# Swapping side chains on a minibinder for a Bifidobacterium protein

The target is a putative transcriptional regulator from Bifidobacterium: MARYDIFEKTCPLRFPLSVIGSKWGSLILLALESGDLRFSELCRAIGGISERMASQNLKYLEKYGLVRRHVIGNTAPPQVRYSLTPLGHDFVVPLTRMVNLADANATQMLWSDRQ

The starting design is a 63-residue minibinder: MSETSEELKEELKEWVDEMKEQILEVLREESKGNGKAKDDEEAISRAFDEILEEFEEIIDKHS

The two are predicted to dock like this:
């Protein structure tokens, strides 16, 4: 079981997640695991993410076919939702294994970062 | 397989290798040749290799 909440702003495991596209890409995939989210809900779910970072990383994830953007209704402004594609759903499995591996070694990583 | 799938595999390989190297570097700096730390390093390295294989299999499955 994870000892840390990766969605908390101060989670030390965010450091090693920063490699792929930025830490935000990994966090976005993990936030969408439980279901689709509106853009604003995604930004609230990930402590510290700005709308600019969320938008940029969602474009990156869409490029690779991991996330799908869906426009709902004909309202103004239109409602936009994001969900994992089938590839994205499968991707979360090894991604979660990487997070768990980092969590198991968190004490060493925390001391290394502090020098 | 598509150019996008190959590009994604390359990105993942770099990412997994970087994360693996970061963890192994920490273990090496703290152990200074301790036998237990060396066993931990080999186990962690194998785990990352297996994770990379799984990512690649998933990409191939969907390409």

The binder lays two helices across a mostly helical site. Target residues Phe91, Pro94, Leu95 and Met98 form a hydrophobic patch, bordered by the target's Tyr60, Tyr64, Asp90 and Arg97.

Every structure and binding outcome here comes from computation, not experiment. Each mutant carries swaps in the binder and is compared with the parent, the best design so far.

## I44G and E54N

Q: Is this mutant predicted to bind more tightly or more loosely than the parent?

A: Far more loosely, with no reliable placement on the target. In the parent's second helix, Ile44 grazes target Leu101 and Asn105, while Glu54 rests on target Pro94 and forms a salt bridge with target Arg97. Glycine and asparagine are both poor helix formers, so either could unsettle this helix.

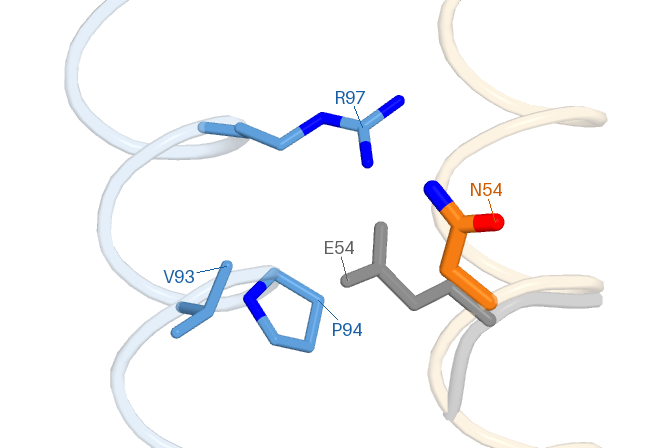
E54N overlaid on the parent's pose, with the old side chain gray, the new one orange, and target Val93, Pro94 and Arg97 blue. Here and below, any dashes link polar atoms that lie close in one sampled model; a bond that most other predictions lack is treated as absent in the text.

## L12H and I58D

Q: Does the modelled binder bind better with L12H and I58D?

A: No, much worse. Binder Leu12, in the first helix, packs against target Ile20 and Phe91, and binder Ile58, in the second, against target Asp90 and Pro94. The mutant has no dependable pose. Polar groups probably suit these spots badly, especially an acid beside the target's Asp90.

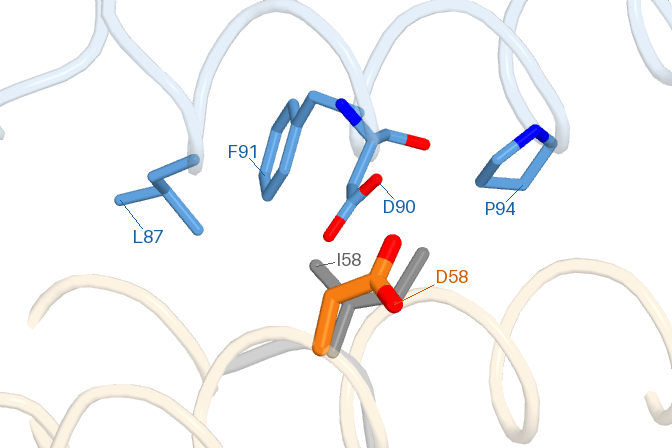
I58D overlaid on the parent's pose, near target Asp90, Phe91 and Pro94.

## V26R

Q: Does V26R improve the predicted fit?

A: No, it is essentially unchanged. Binder Val26, late in the first helix, has no lasting contact, and arginine only brushes target Leu110 and Trp111. This edge seems to have room for a long, charged side chain.

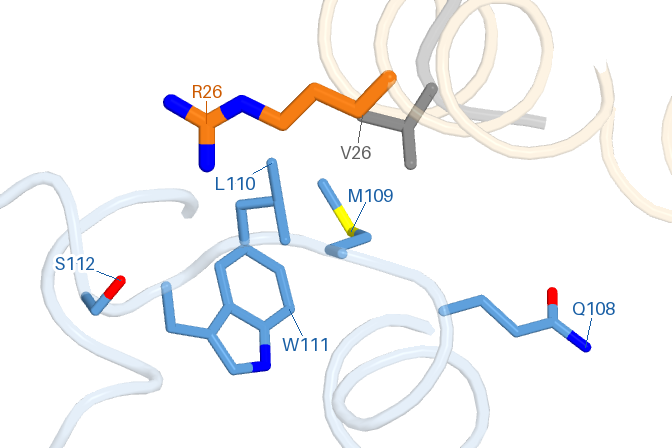
V26R near target Leu110 and Trp111.

## V16A and E30L

Q: Should we expect tighter or looser binding from V16A and E30L?

A: Looser. Binder Val16 touches target Met98, but alanine falls short. Binder Leu30 skims target Gln108, where glutamate had no steady partner. Binder Trp15 also loses target Ile20 and Leu95, and binder Met19 loses target Met98. Thinner packing along the first helix may be the cost.

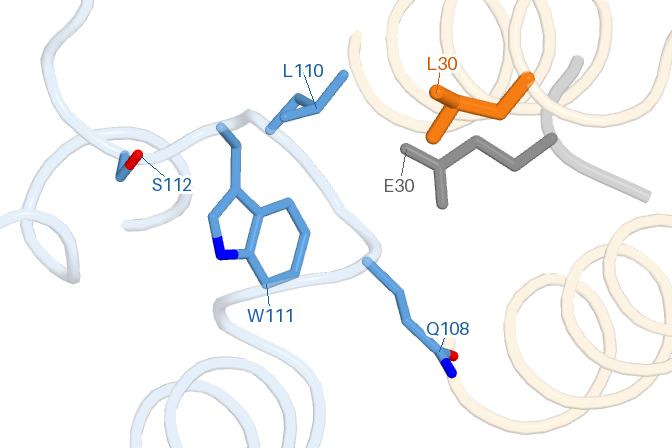
E30L near target Gln108, Leu110 and Trp111.

## E30S and F48M

Q: Is binding predicted to be better with E30S and F48M?

A: No, about the same. Binder Ser30 only grazes target Gln108. In the second helix, Phe48 covers target Met98 and Leu101, while methionine keeps just Leu101. Binder Val16 also leaves target Met98, but binder Ile44 settles against target Leu101, perhaps compensating.

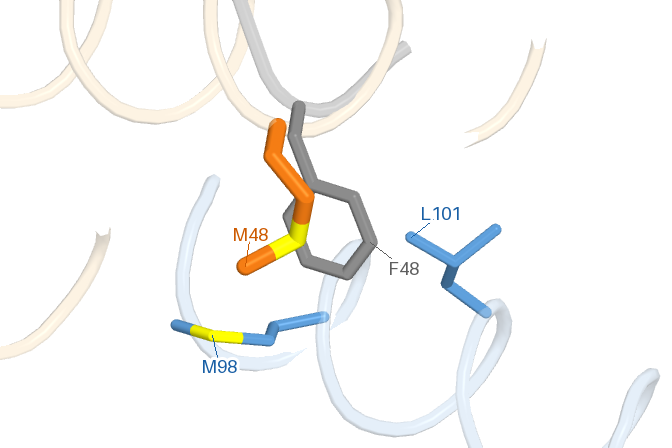
F48M beside target Met98 and Leu101.

## K61Y

Q: Does K61Y improve complementarity in the model?

A: No, predicted binding worsens sharply, and the pose becomes uncertain. Binder Lys61, near the end of the second helix, forms a salt bridge with target Asp90. Tyrosine is bulky and uncharged, which suggests that this spot needs a flexible, positive side chain.

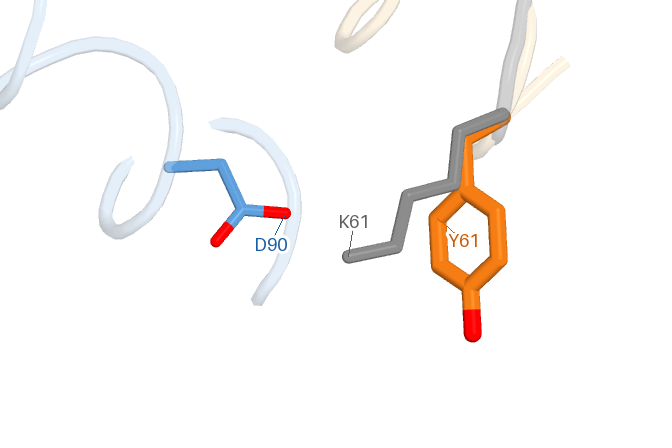
K61Y overlaid on the parent's pose beside target Asp90.

## E29M and E30I

Q: Do E29M and E30I tighten or loosen computed binding?

A: They loosen it greatly, leaving no trustworthy pose. Neither glutamate, at the end of the binder's first helix, has a steady target contact in the parent, so the contacts don't explain this result.

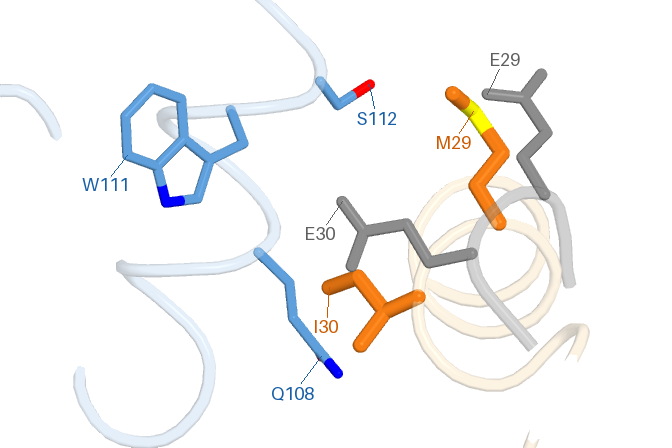
E29M and E30I overlaid on the parent's pose, near target Gln108, Trp111 and Ser112.

## V26T

Q: Is the binder expected to bind better with V26T?

A: No, about as well. Unlike valine, the similarly sized binder Thr26 packs against target Gln108, and binder Glu50 gains a salt bridge with target Arg97. New contacts alone do not guarantee a better prediction.

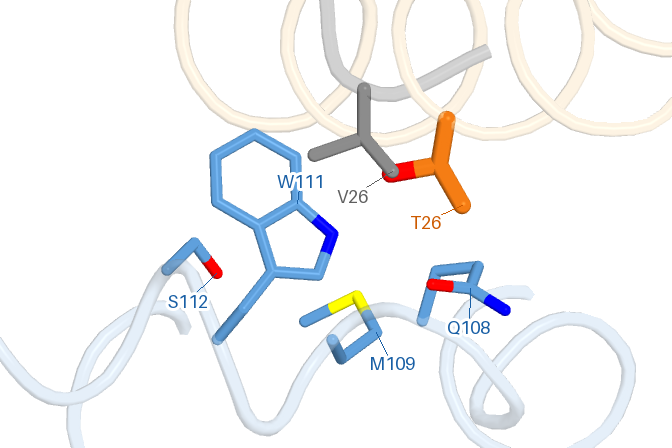
V26T near target Gln108 and Met109.

## V26S and I58V

Q: Do V26S and I58V improve the modelled fit?

A: Yes, predicted binding improves, and this mutant becomes the parent. Binder Ser26 and Glu30 now meet target Met109. Binder Val58 keeps target Asp90 but gives up Pro94, and binder Leu8 and Ile59 lose target Phe91. Smaller side chains may let the helices settle differently, though neither swap can claim the gain alone.

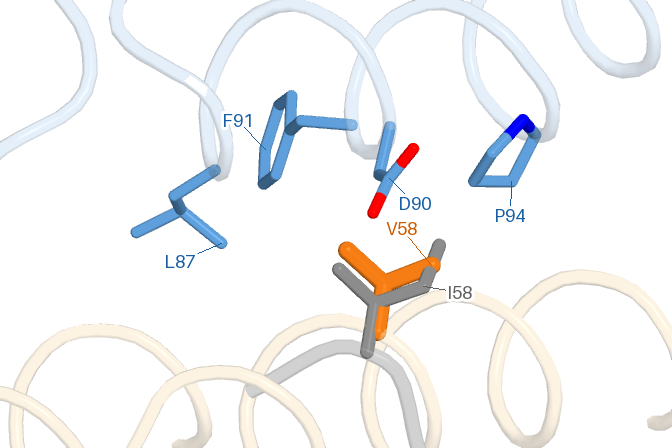
I58V near target Asp90, Phe91 and Pro94.

## Q22E

Q: Is the Q22E mutant predicted to hold on more tightly or more loosely?

A: Neither; it matches the parent. Neither side chain at this first-helix position makes a lasting contact, so the new charge probably stays in solvent. Binder Leu8 regains target Phe91, and binder Trp15 trades target Ile20 for Pro16.

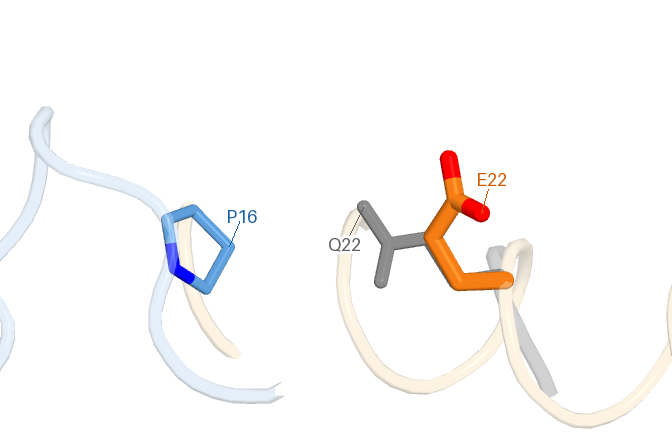
Q22E near target Pro16.

## L27Q and F55E

Q: Does the model show better binding with L27Q and F55E?

A: No, far worse, and it cannot place the binder reliably. Binder Leu27 lies against target Met109, while binder Phe55, in the second helix, covers target Phe91, Pro94, Leu95 and Met98. Burying a charge in that oily patch is a likely problem, although L27Q may contribute.

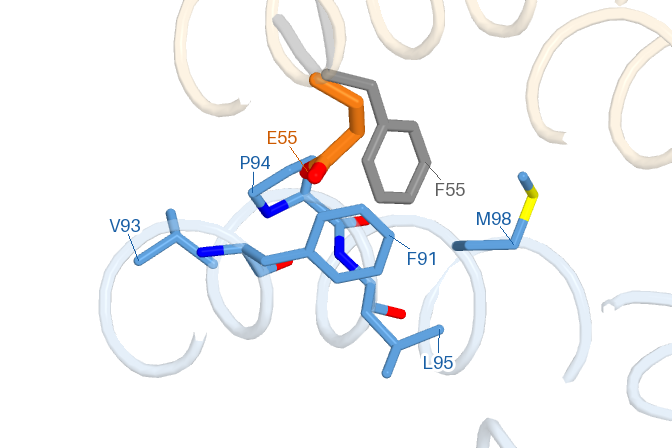
F55E overlaid on the parent's pose, facing target Phe91, Pro94, Leu95 and Met98.

## L12A and A47E

Q: Do L12A and A47E make for a better predicted interface?

A: Yes, computed binding improves, and both swaps are carried forward. In the second helix, Glu47 keeps alanine's contact with target Leu101 and adds a salt bridge to target Arg97. Binder Ala12 only grazes target Phe91, where leucine packed, but binder Leu8 and Trp15 now reach that ring, and Leu8 also meets target Leu66. The charge pairing, the repacking or both could be responsible.

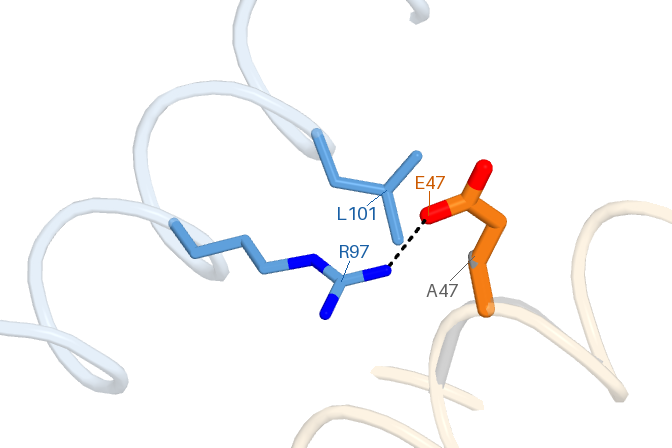
A47E beside target Arg97 and Leu101.

## E30K and F55M

Q: With E30K and F55M, is modelled binding tighter or looser?

A: Neither, really. Binder residue 30 shifts from target Gln108 to Met109. Binder Met55 retains target Phe91, Pro94 and Leu95, losing Met98. Binder Ile51 gains target Pro94 as binder Leu8 loses target Phe91. Hydrophobic character seems to matter more at binder position 55 than a ring does.

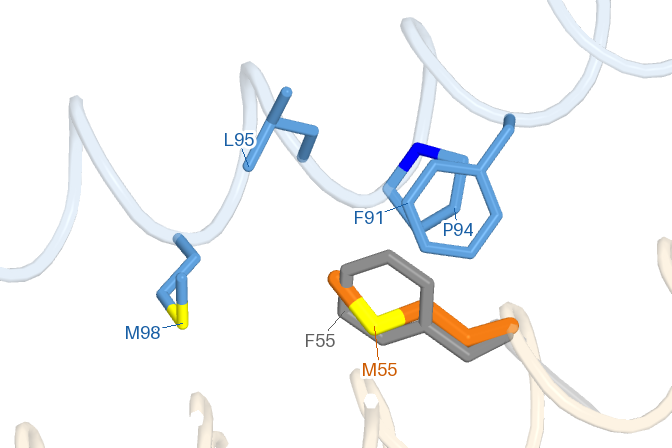
F55M facing target Phe91, Pro94, Leu95 and Met98.

## E29I and I59L

Q: Is the target predicted to be bound better with E29I and I59L?

A: No, much worse. Binder residue 29 still has no steady partner, and binder Leu59 touches target Phe91 just as isoleucine did. Elsewhere, binder Glu11 loses target Tyr64, binder Trp15 loses target Ser22, and binder Glu18 loses its hydrogen bond to the backbone of target Gly21. These shifts don't clearly account for so large a drop.

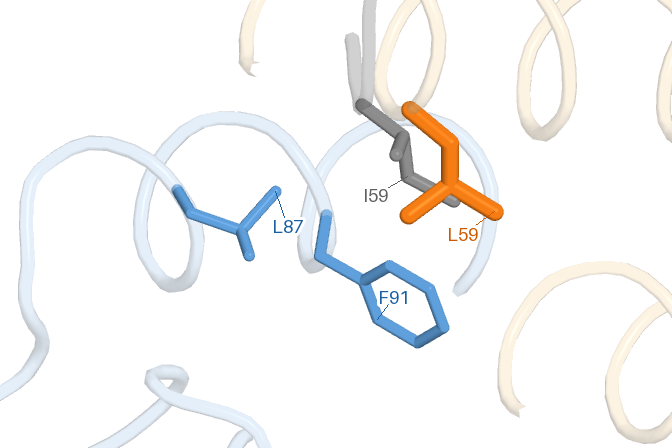
I59L near target Leu87 and Phe91.

## E50A and E54Q

Q: Do E50A and E54Q improve computed complementarity?

A: No, it stays about level. Both binder glutamates form salt bridges with target Arg97 in the parent. Ala50 hardly reaches it, while Gln54 hydrogen-bonds to it and stays on target Pro94. Binder Glu47 remains available, which may make the other charges dispensable.

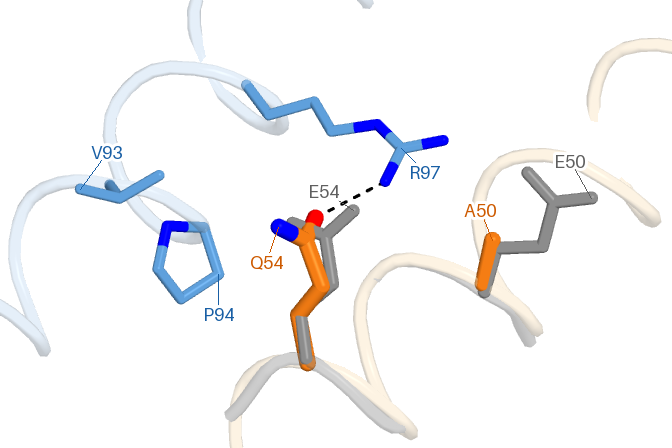
E50A and E54Q near target Pro94 and Arg97.

## E29R and F48Q

Q: Are E29R and F48Q expected to tighten or loosen binding?

A: To loosen it a great deal. Binder Arg29 just brushes target Ser112, and binder Gln48 keeps target Leu101 but loses Met98. Binder Ile23 and Ile51 gain packing, while binder Trp15, Val16 and Glu18 lose contacts. Methionine at position 48 also lost target Met98 without a net penalty, so glutamine's polarity or E29R is a likelier cause.

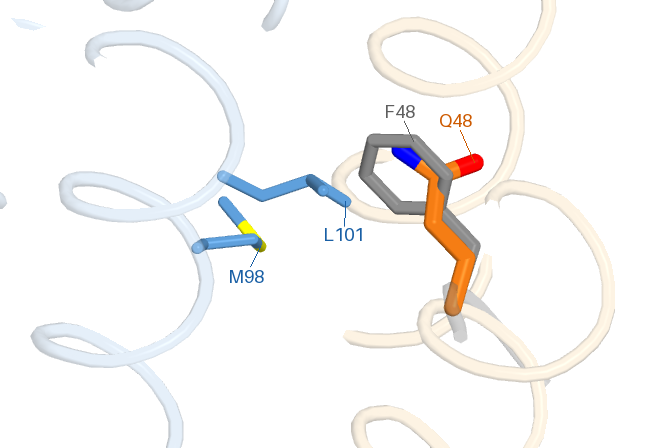
F48Q beside target Met98 and Leu101.

## W15L

Q: Does the modelled binder bind better with W15L?

A: Yes, better, so this mutant becomes the parent. Binder Trp15 spans target Ile20, Ser22, Tyr60 and Phe91, whereas leucine tucks against target Leu17 and Met98. Further along, binder Gln22, Leu27 and Glu29 gain target Pro16, Thr107 and Met109, respectively, although binder Glu11, Glu18 and Met19 shed contacts. The smaller hydrophobic side chain probably lets the first helix seat better.

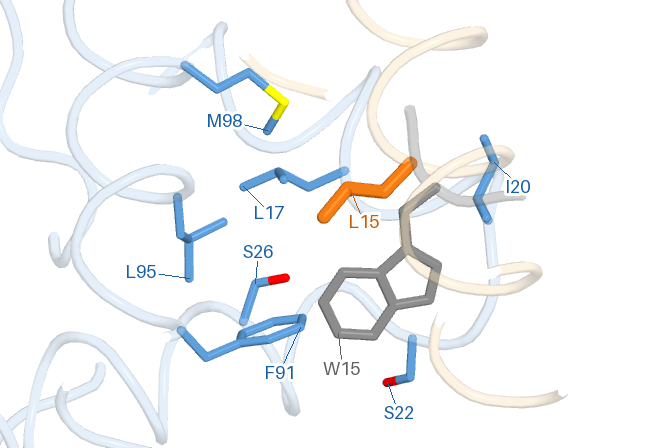
W15L among target Leu17, Ile20, Phe91 and Met98.

## V58P and I59T

Q: Do V58P and I59T improve the predicted fit?

A: No, it becomes far worse, with no credible pose. In the parent, binder Val58 touches target Asp90, Phe91 and Pro94, and binder Ile59 touches target Phe91. Proline may break the helix, and threonine offers that ring less hydrophobic surface.

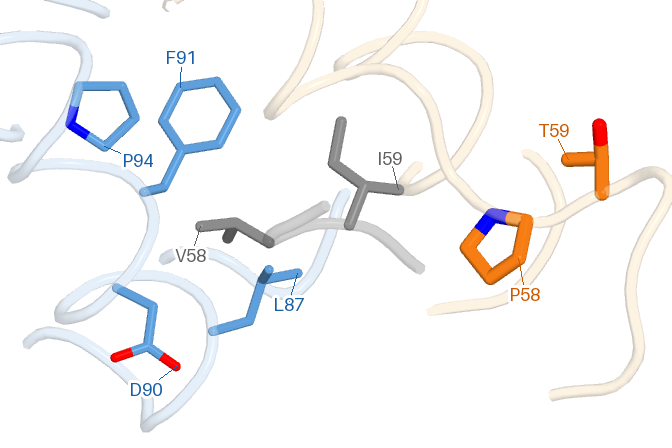
V58P and I59T overlaid on the parent's pose, near target Asp90, Phe91 and Pro94.

## E7I and I51M

Q: Is predicted binding tighter or looser with E7I and I51M?

A: Much looser, and the placement is unreliable. Binder Glu7, early in the first helix, lies on target Tyr64, while binder Ile51 nestles among target Pro94, Arg97, Met98 and Leu101. Methionine may fit that niche poorly, but the two swaps cannot be separated.

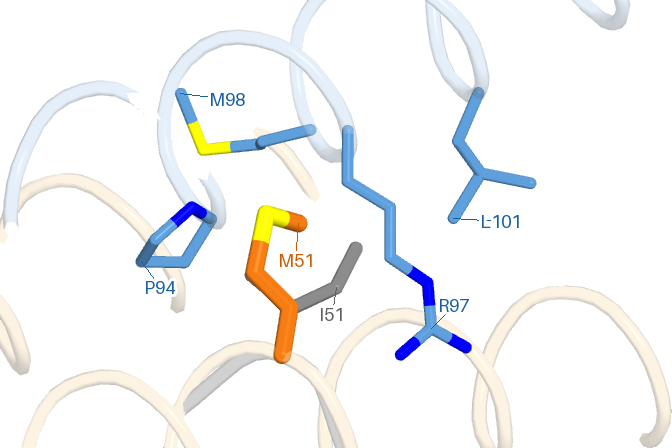
I51M overlaid on the parent's pose, among target Pro94, Arg97, Met98 and Leu101.

## What this target wants

The best design combines L12A, W15L, V26S, A47E and I58V, and is predicted to bind far better than the start, with a confidently modelled interface: MSETSEELKEEAKELVDEMKEQILESLREESKGNGKAKDDEEAISREFDEILEEFEEVIDKHS

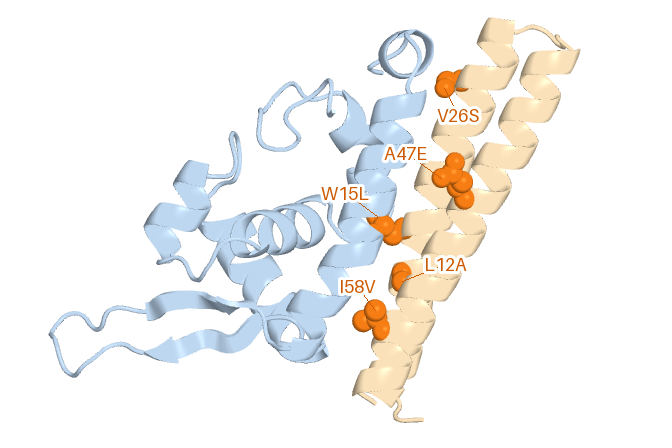
The final complex, with the target pale blue, the binder pale orange and side chains that differ from the start as orange spheres.

The predictions favor a hydrophobic center. Binder Leu8, Leu15, Met19, Phe48, Ile51, Phe55, Val58 and Ile59 cover the target's surface around Leu17, Phe91, Pro94, Met98 and Leu101. Bigger is not always better: leucine beats tryptophan at binder position 15, and smaller residues at 12, 26 and 58 appear in improved pairs. Methionine seems acceptable at 48 and 55.

At the rim, they favor complementary polar groups: binder Lys61 and His62 beside target Asp90, and acids such as binder Glu47 facing target Arg97, though not every acid is needed. Binder Glu11 and Ser26 hydrogen-bond to target Tyr60 and Thr107, respectively.

They disfavor replacing binder Lys61 with tyrosine and, judging from paired swaps, putting polar residues in the hydrophobic center or glycine or proline in the second helix. Binder Glu29 also deserves caution, since every mutant replacing it is predicted to bind far worse, though each carries another swap.